Side-chain replacements in a nanobody designed against glutathione S-transferase

The target was a glutathione S-transferase from Hyphomicrobiales: MYQAVGAPGSRLTRVLWMLEELGEPYEIVKAKQHSETMRRYNPSGKMPALVDGDFVLTDSAAICTYLSKKHAEKGFGPEPGLRGEAEMEAWMQFAQSELEAPLWNKLRHKFILPETYRADVSAATAHDFANEVKALEAKLGGRTYALGDRFSAADVILGHCGQWARGGKFAVESDEVNAYFERVLGRPALARAREREKETAAA

The starting nanobody, numbered sequentially along its chain, was: QVQLVESGGGLVQPGGRLRLSCAASGFTFDDALMQWYRQSPGTERELVAAIFMNGLFTDYGDSVKGRFTISRDNAKTTVYLEMNSLKPEDTATYYCSAGYGTKDYWGRGTQVTVSS

Computed backbone of the complex, before any changes:
């Protein structure tokens, strides 16, 4: 049984979503960022973490990759071989380091940084995100999912960024990218993950 | 069509309490950035409180910090503003706001008047 460690509504959603796609049993260990509990799993205090027996893994993209490959027969991992592995890794890096970056930076300046370090980054982050949407459109190239005609761990990270953008007042100025986000965010597994988060938050 | 409907405003004495509600519909409410703003005559709208990511992140204007609490109930698609220790300077029209893409959606407002 997996343990998914973090706070409901954070990047923990990515881990729960991947586990629900896989149909794997798990429990949620509630922990807030930088709490003593979270530091037991990640010295930086950042969430989420995954516990798989005696193995503890951090970074939501790394966790989703790990789960997708551990359960490769379920069909959510990379195509086998060097090139398939590289293609999914490129998508994971794009999603987390390029598409997510403006989303994270705006969140930091609005809610997280001490007030003395906050700036109004709305214009800059909107500009950067619009450029990354154009990059995403080009990379998708009209395909249904990041890896083609099947959903993978890459779509979990990308889709979560889409959800974040929607709620964070970021424009998605591409019909193709909007349709893509609608497609991935409509998956029943995400709905189950969100319901599980609601139950945990209430407990 | 996006709708935001505020309620719970009224007349209250200094030191009193009010709870504002904002019922939302017409968009995906869960994890949306929801905000309360207020505006007094002759002033610009000012941010009162914000809530994001299922309540994981909240922020408050300096003048209300410690006295007001924002919360949300995703099952009811409703945002709340608990207002304690009200002062005459809190007198304003209070607006619920939601973002979706680049568009900001606003309710019609509810009046809060704090006076003896």
């Amino acid at each position: 049984m997996y343990q998914a460690v973090g706070a409901p509504g954070s990047r923990l959603t990515r881990v729960l979503w991947m586990l629900e796609e896989l149909g794997e049993p798990y429990e949620i260990v509630k922990a807030k960022q930088h709490s003593e509990t979270m530091r037991r799993y990640n010295p930086s205090g950042k969430m989420p973490a995954l516990v798989d027996g005696d193995f503890v893994l951090t970074d939501s993209a790394a966790i989703c990759t790990y789960l997708s490959k551990k359960h490769a027969e379920k069909g959510f991992g990379p195509e086998p071989g060097l090139r398939g592995e590289a293609e999914m890794e490129a998508w994971m890096q794009f999603a987390q380091s390029e598409l997510e970056a403006p989303l994270w930076n705006k969140l930091r300046h609005k809610f997280i940084l001490p007030e003395t370090y906050r700036a109004d980054v709305s214009a800059a982050t909107a500009h950067d995100f619009a450029n990354e949407v154009k990059a995403l459109e080009a990379k998708l190239g009209g395909r249904t999912y990041a890896l083609g005609d099947r959903f993978s761990a890459a779509d979990v990270i990308l889709g979560h960024c889409g959800q974040w953008a929607r709620g964070g007042k970021f424009a998605v100025e591409s019909d193709e990218v909007n349709a893509y986000f609608e497609r991935v965010l409509g998956r029943p597994a995400l709905a189950r993950a969100r319901e599980r988060e609601k139950e945990t938050a209430a407990a | 069509q996006v709708q935001l409907v505020e309620s719970g405003g009224g007349l209250v004495q200094p030191g009193g309490r009010l709870r504002l509600s904002c019922a939302a519909s017409g968009f995906t409410f869960d994890d949306a950035l929801m905000q309360w703003y207020r505006q007094s005559p002759g002033t610009e709208r000012e941010l009162v409180a914000a809530i994001f990511m299922n309540g994981l992140f909240t922020d408050y204007g300096d003048s209300v910090k410690g006295r007001f609490t924002i919360s949300r109930d995703n099952a009811k698609t409703t945002v709340y503003l608990e207002m304690n220790s009200l002062k005459p300077e809190d007198t304003a029209t209070y607006y619920c706001s939601a973002g979706y893409g680049t568009k900001d959606y606003w309710g019609r407002g509810t009046q809060v008047t704090v006076s003896s």

All structures and binding outcomes below are computed predictions, with no affinity measurements behind them.

Step 1. With p.Phe57Tyr in CDR2 and p.Tyr100Glu in CDR3, the nanobody was predicted to bind more tightly and became the running best. Tyr57 kept the phenylalanine's packing against target Leu107, Phe111 and Ile112. Glu100, like the tyrosine before it, lay against target Arg166. An acid may suit that positive neighbour, but no salt bridge appeared, and the contacts did not explain the gain.

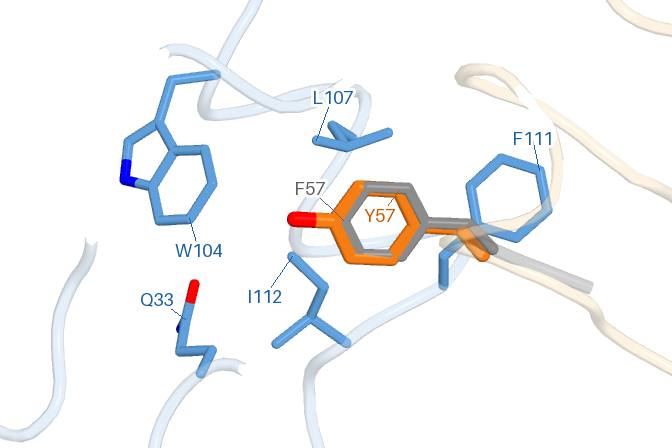
Replacement p.Phe57Tyr near target Leu107, Phe111 and Ile112, with the old side chain gray, the new one orange and target residues blue. Only one of the repeated predictions is pictured each time, with dashes for its possible hydrogen bonds; the description keeps to bonds found in a majority of the models.

Step 2. Combining p.Met53Gly in CDR2 with the reversion p.Glu100Tyr made binding less likely, by the model. Met53 had rested on target Trp164, whereas glycine only grazed target Pro8 and Gly9. Position 100 still met target Arg166. Lost hydrophobic packing, lost negative charge or both may have been responsible.

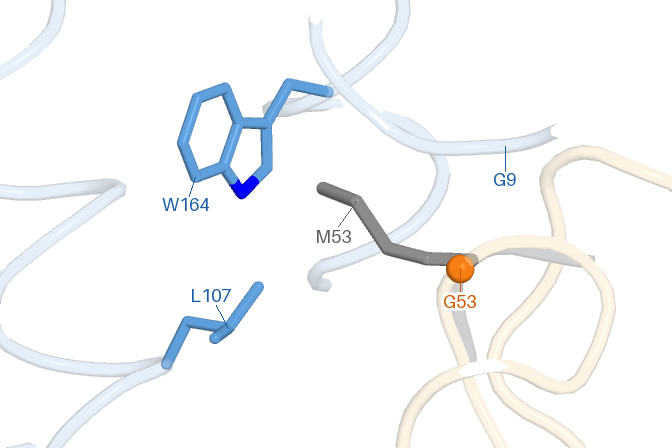
Replacement p.Met53Gly with target Gly9, Leu107 and Trp164.

Step 3. The pair p.Asp30Val in CDR1 and p.Gly101Asp in CDR3 was predicted to bind much more weakly. Asp30 had formed a salt bridge with target Lys198, while the uncharged valine merely brushed target Arg194. Asp101 preserved the glycine's backbone hydrogen bond to target Arg166. The missing bridge was a plausible cost, despite added packing by binder Leu33 and Leu56.

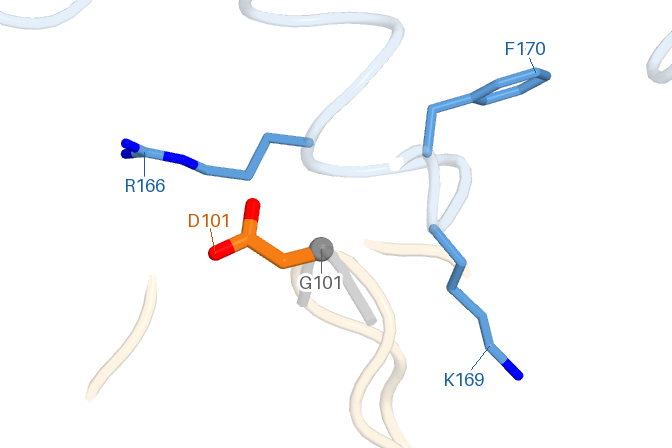
Replacement p.Gly101Asp with target Arg166, Lys169 and Phe170.

Step 4. A variant carrying p.Asp30Arg and, in CDR2, p.Phe52Tyr was far less likely to bind, by the model. Arg30 traded the bridge to target Lys198 for one to Glu197, but brought positive charge close to target Arg194. Phe52 had nestled among target Leu107, Phe111, Trp164, Gly167 and Gly168. Tyrosine hydrogen-bonded to the backbone of Trp164 and Gly168 but no longer packed on Trp164. Repulsion and poorer ring packing may have outweighed the new polar bonds.

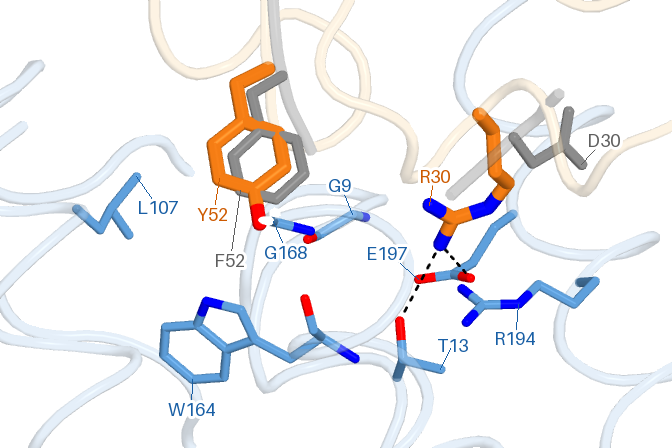
Replacements p.Phe52Tyr and p.Asp30Arg with target Leu107, Trp164, Gly168, Arg194 and Glu197.

Step 5. Introducing p.Asp30Ser with p.Leu56Gly in CDR2 gave much weaker predicted binding. The variant could not be placed reliably on the target, so its contacts were unknown. The replacements removed the charge that had paired with target Lys198 and the side chain that had covered target Ala7, Gly9 and Ser10.

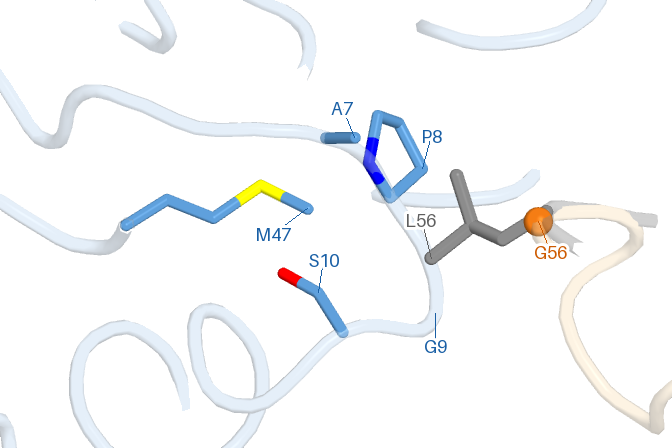
Replacement p.Leu56Gly, laid onto the earlier design's pose, with target Ala7, Gly9 and Ser10.

Step 6. With p.Asp59Glu in CDR2 and p.Glu100Pro, the design was predicted to bind more weakly. Glu59 retained the aspartate's packing on target Phe111 and its salt bridge to Arg118, and no longer sat close to the like-charged target Glu115. Pro100 made only marginal contact with target Arg166, which suggested position 100 as the likelier source of the loss.

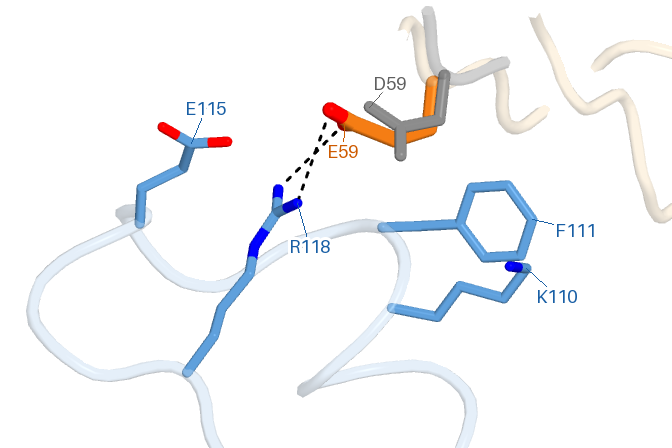
Replacement p.Asp59Glu with target Phe111, Glu115 and Arg118.

Step 7. The neighbouring replacements p.Phe52Ile and p.Met53Leu made binding much less likely, by the model. Ile52 reached only target Phe111, giving up the ring's contacts with Leu107, Trp164, Gly167 and Gly168. Leu53 lay on target Leu107 in place of Trp164. Both side chains remained hydrophobic, so shape and reach probably mattered here.

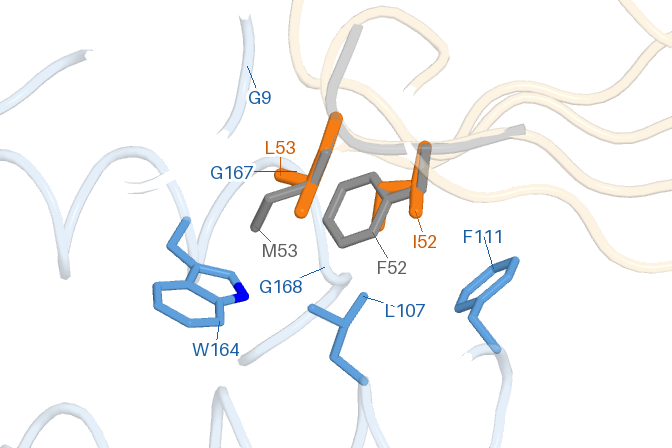
Replacements p.Phe52Ile and p.Met53Leu with target Leu107, Phe111, Trp164, Gly167 and Gly168.

Step 8. Together, p.Thr28Asp in CDR1 and p.Asn54Tyr in CDR2 left predicted binding about the same, and neither was kept. Thr28 had grazed target Arg166, whereas Asp28 formed a salt bridge with Arg194. Tyr54 kept the asparagine's contact with target Gly9 and added packing and a hydrogen bond to Glu197. The extra contacts brought no evident benefit.

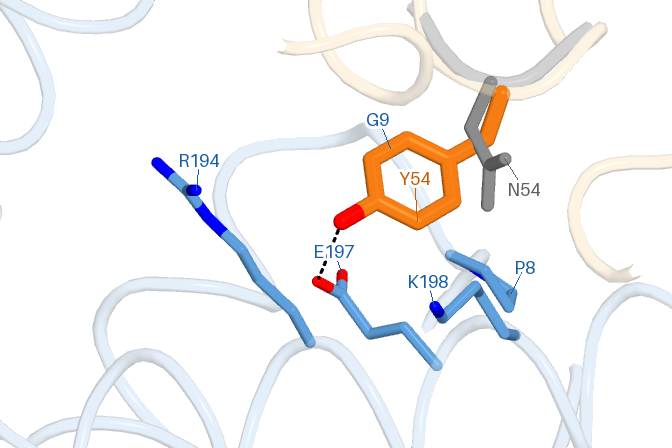
Replacement p.Asn54Tyr with target Gly9, Arg194 and Glu197.

Step 9. The variant with p.Thr28Ile and, in CDR3, p.Asp104Leu was predicted to bind far more weakly. Ile28 settled against target Arg194, in place of the threonine's faint contact with Arg166. Leu104 still touched target Lys169 but could not reproduce the aspartate's salt bridge. Nonpolar contact appeared to be a poor substitute for that charge pair.

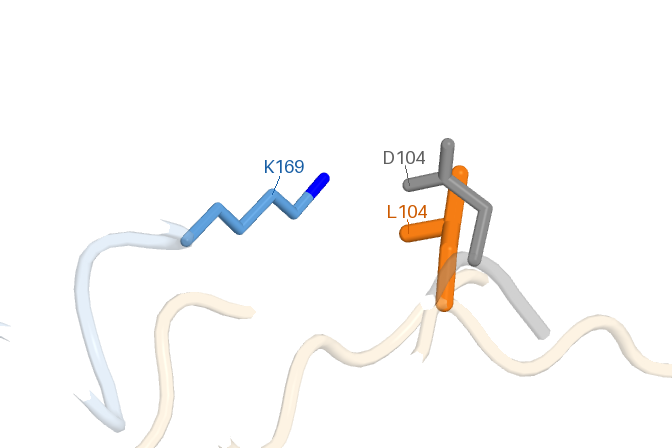
Replacement p.Asp104Leu with target Lys169.

Step 10. Pairing p.Ala32Leu in CDR1 with p.Leu56Val gave tighter predicted binding, and both were carried forward. Leu32 lightly touched target Arg166 as well as Gly167, which alanine had grazed. The shorter Val56 held target Gly9 and Ser10 but released Ala7. Nearby, binder Leu33 gained packing on target Lys110, and binder Gln35 gained a hydrogen bond to it. The benefit may therefore have come indirectly, through the seating of CDR1.

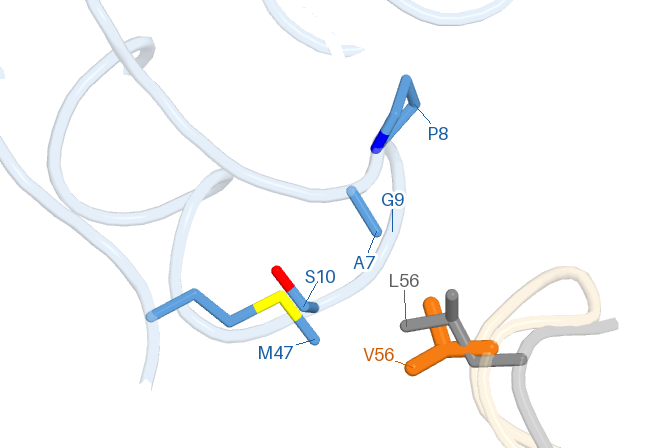
Replacement p.Leu56Val with target Ala7, Gly9 and Ser10.

Step 11. Adding p.Asn54Phe and, in CDR3, p.Thr102Pro made the design more likely to bind, by the model, and it became the running best. Asn54 had scarcely reached target Gly9, but Phe54 spread across Pro8, Gly9, Arg194, Glu197 and Lys198. Long charged side chains have aliphatic stems on which a ring can rest. Pro102 kept the threonine's contact with target Ala171 and may have stiffened the loop, so the credit could not be divided.

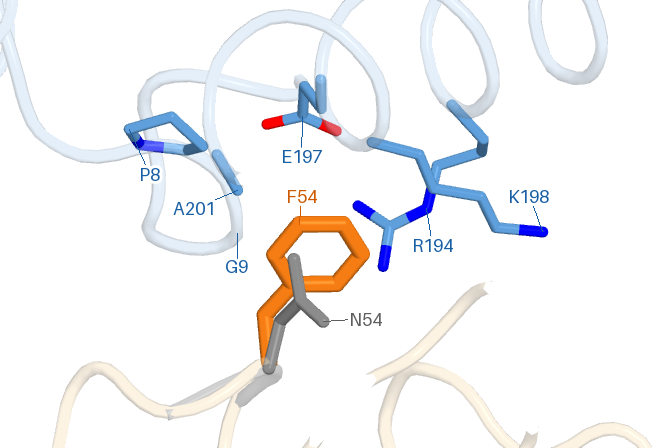
Replacement p.Asn54Phe with target Pro8, Gly9, Arg194, Glu197 and Lys198.

Step 12. Predicted binding was much weaker with p.Asp30Lys and p.Gly101His. The salt bridge to target Lys198 disappeared, and Lys30 found no stable partner. His101 lay against target Lys169, Phe170 and Ala171 but lacked the glycine's backbone hydrogen bond to Arg166. Binder Thr28 and Glu100 also left that arginine, although binder Phe29 reached it. Charge reversal and a displaced CDR3 could each have contributed.

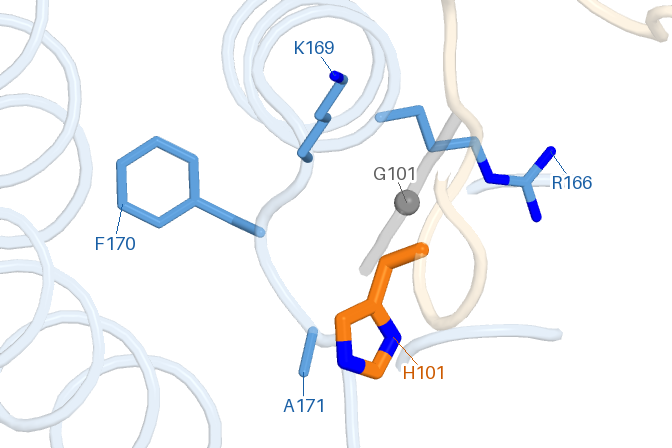
Replacement p.Gly101His with target Arg166, Lys169, Phe170 and Ala171.

Step 13. A design with p.Thr28Asp and p.Val56Gln was about as likely to bind as the running best, by the model, and was not retained. Where threonine had simply packed on target Arg166, Asp28 added salt bridges to Arg166 and Arg194. Gln56 exchanged the valine's packing for hydrogen bonds to the backbone of target Pro8 and Gly9. Binder Gln35 lost its bond to target Lys110, and binder Met53 left target Leu107, so gains and losses may have cancelled.

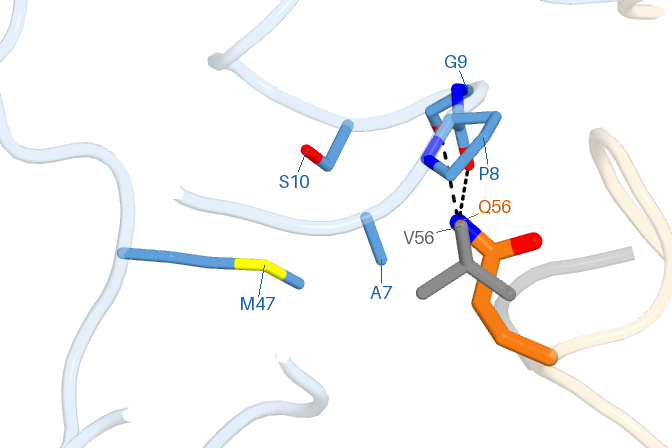
Replacement p.Val56Gln with target Pro8, Gly9 and Ser10.

Step 14. The combination of p.Leu32Glu and p.Met53Phe was predicted to bind much more weakly. Glu32 skimmed target Gly167 as leucine had. Phe53 kept the methionine's contacts with target Leu107 and Trp164 and added Ser10. Binder Thr28 and Gln35, however, lost target Arg166 and Lys110, respectively. The new charge or the rigid ring may have unsettled CDR1, although the direct contacts explained little.

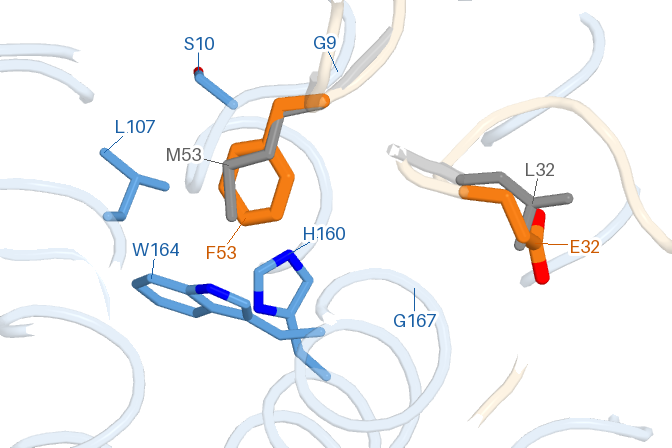
Replacements p.Met53Phe and p.Leu32Glu with target Ser10, Leu107, Trp164 and Gly167.

Step 15. With p.Phe52Trp and p.Asp59Asn, binding was less likely, by the model. Trp52 touched the same target residues as phenylalanine. Asn59 stayed on target Phe111 and bonded to the backbone of Lys110, but a neutral hydrogen bond replaced the salt bridge to target Arg118. Either the lost charge or the bulkier ring could have been the cause.

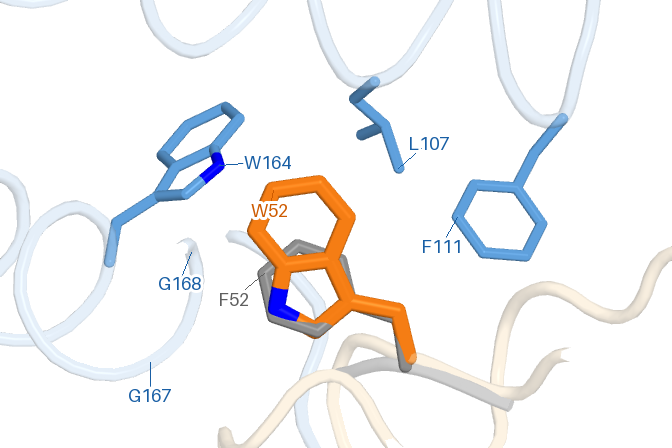
Replacement p.Phe52Trp with target Leu107, Phe111, Trp164, Gly167 and Gly168.

Step 16. The replacements p.Leu32Phe and p.Tyr57Asn led to far weaker predicted binding. No dependable arrangement of the complex emerged. Tyr57 had covered target Leu107, Phe111 and Ile112, a hydrophobic patch that a small polar side chain would probably suit poorly. Crowding by Phe32 near target Gly167, which leucine had only brushed, was also possible.

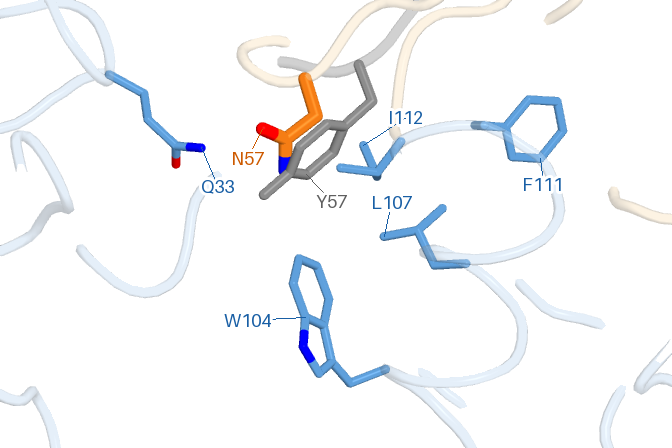
Replacement p.Tyr57Asn with target Leu107, Phe111 and Ile112.

Step 17. Carrying p.Thr28Glu and p.Asp31Thr, both in CDR1, the nanobody was predicted to bind more weakly. Glu28 packed on target Arg166, as threonine had, without forming a bridge. Thr31 remained against target Gln163 but lacked the aspartate's hydrogen bond to it and its salt bridge to Arg194. Binder Phe54 also left Arg194, suggesting that position 31 helped to organize this region.

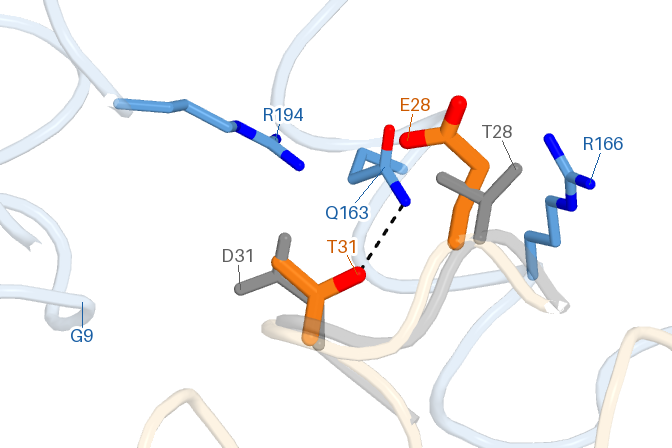
Replacements p.Asp31Thr and p.Thr28Glu with target Gln163, Arg166 and Arg194.

Step 18. The variant with p.Phe54Tyr and p.Asp104Tyr was much less likely to bind, by the model. Of the phenylalanine's broad footprint, Tyr54 retained only target Gly9. Tyr104 packed on and hydrogen-bonded to target Lys169, but the salt bridge was gone, and binder Asp31 lost target Gln163. Since Tyr54 had been tolerated in step 8 and Asp104 had also been removed in step 9, the lost acid was a plausible contributor.

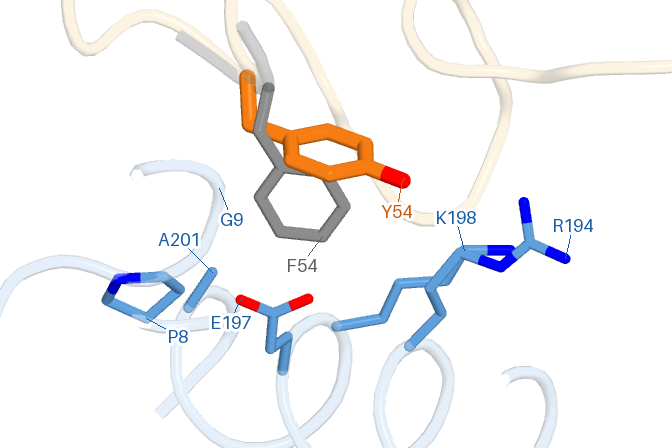
Replacement p.Phe54Tyr with target Pro8, Gly9, Arg194, Glu197 and Lys198.

The best design overall came from step 11 and carried p.Ala32Leu, p.Asn54Phe, p.Leu56Val, p.Phe57Tyr, p.Tyr100Glu and p.Thr102Pro. It was predicted to bind much more tightly than the starting nanobody, with a confidently modelled interface.

Its sequence was: QVQLVESGGGLVQPGGRLRLSCAASGFTFDDLLMQWYRQSPGTERELVAAIFMFGVYTDYGDSVKGRFTISRDNAKTTVYLEMNSLKPEDTATYYCSAGEGPKDYWGRGTQVTVSS

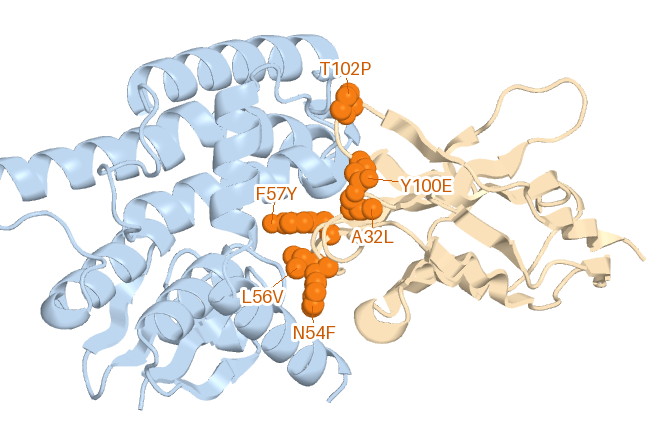
The whole final complex, with the target pale blue, the binder pale orange and side chains that differ from the start as orange spheres.

Because replacements came in pairs, preferences at single positions remained inferences. The predictions favored a hydrophobic core on target Leu107, Phe111, Ile112 and Trp164, supplied by binder Phe52, Met53 and an aromatic residue at 57, with Leu33 alongside. They also favored Phe54 between the target's Pro8–Gly9 loop and the helix bearing Arg194, together with binder Leu32, Val56 and Pro102.

Around that core, the predictions favored acids facing the target's positive charges: binder Asp30 with Lys198, Asp31 with Arg194, Asp59 with Arg118 and Asp104 with Lys169. Binder Glu100 and Gly101 met target Arg166 through packing and a backbone hydrogen bond, respectively. The changes to avoid, by the model, were neutralizing or reversing those acids, reshaping binder positions 52 and 53, removing the ring at 57 and adding a side chain at 101. Additional polar contacts around binder positions 28, 54 and 56 did not in themselves ensure tighter predicted binding.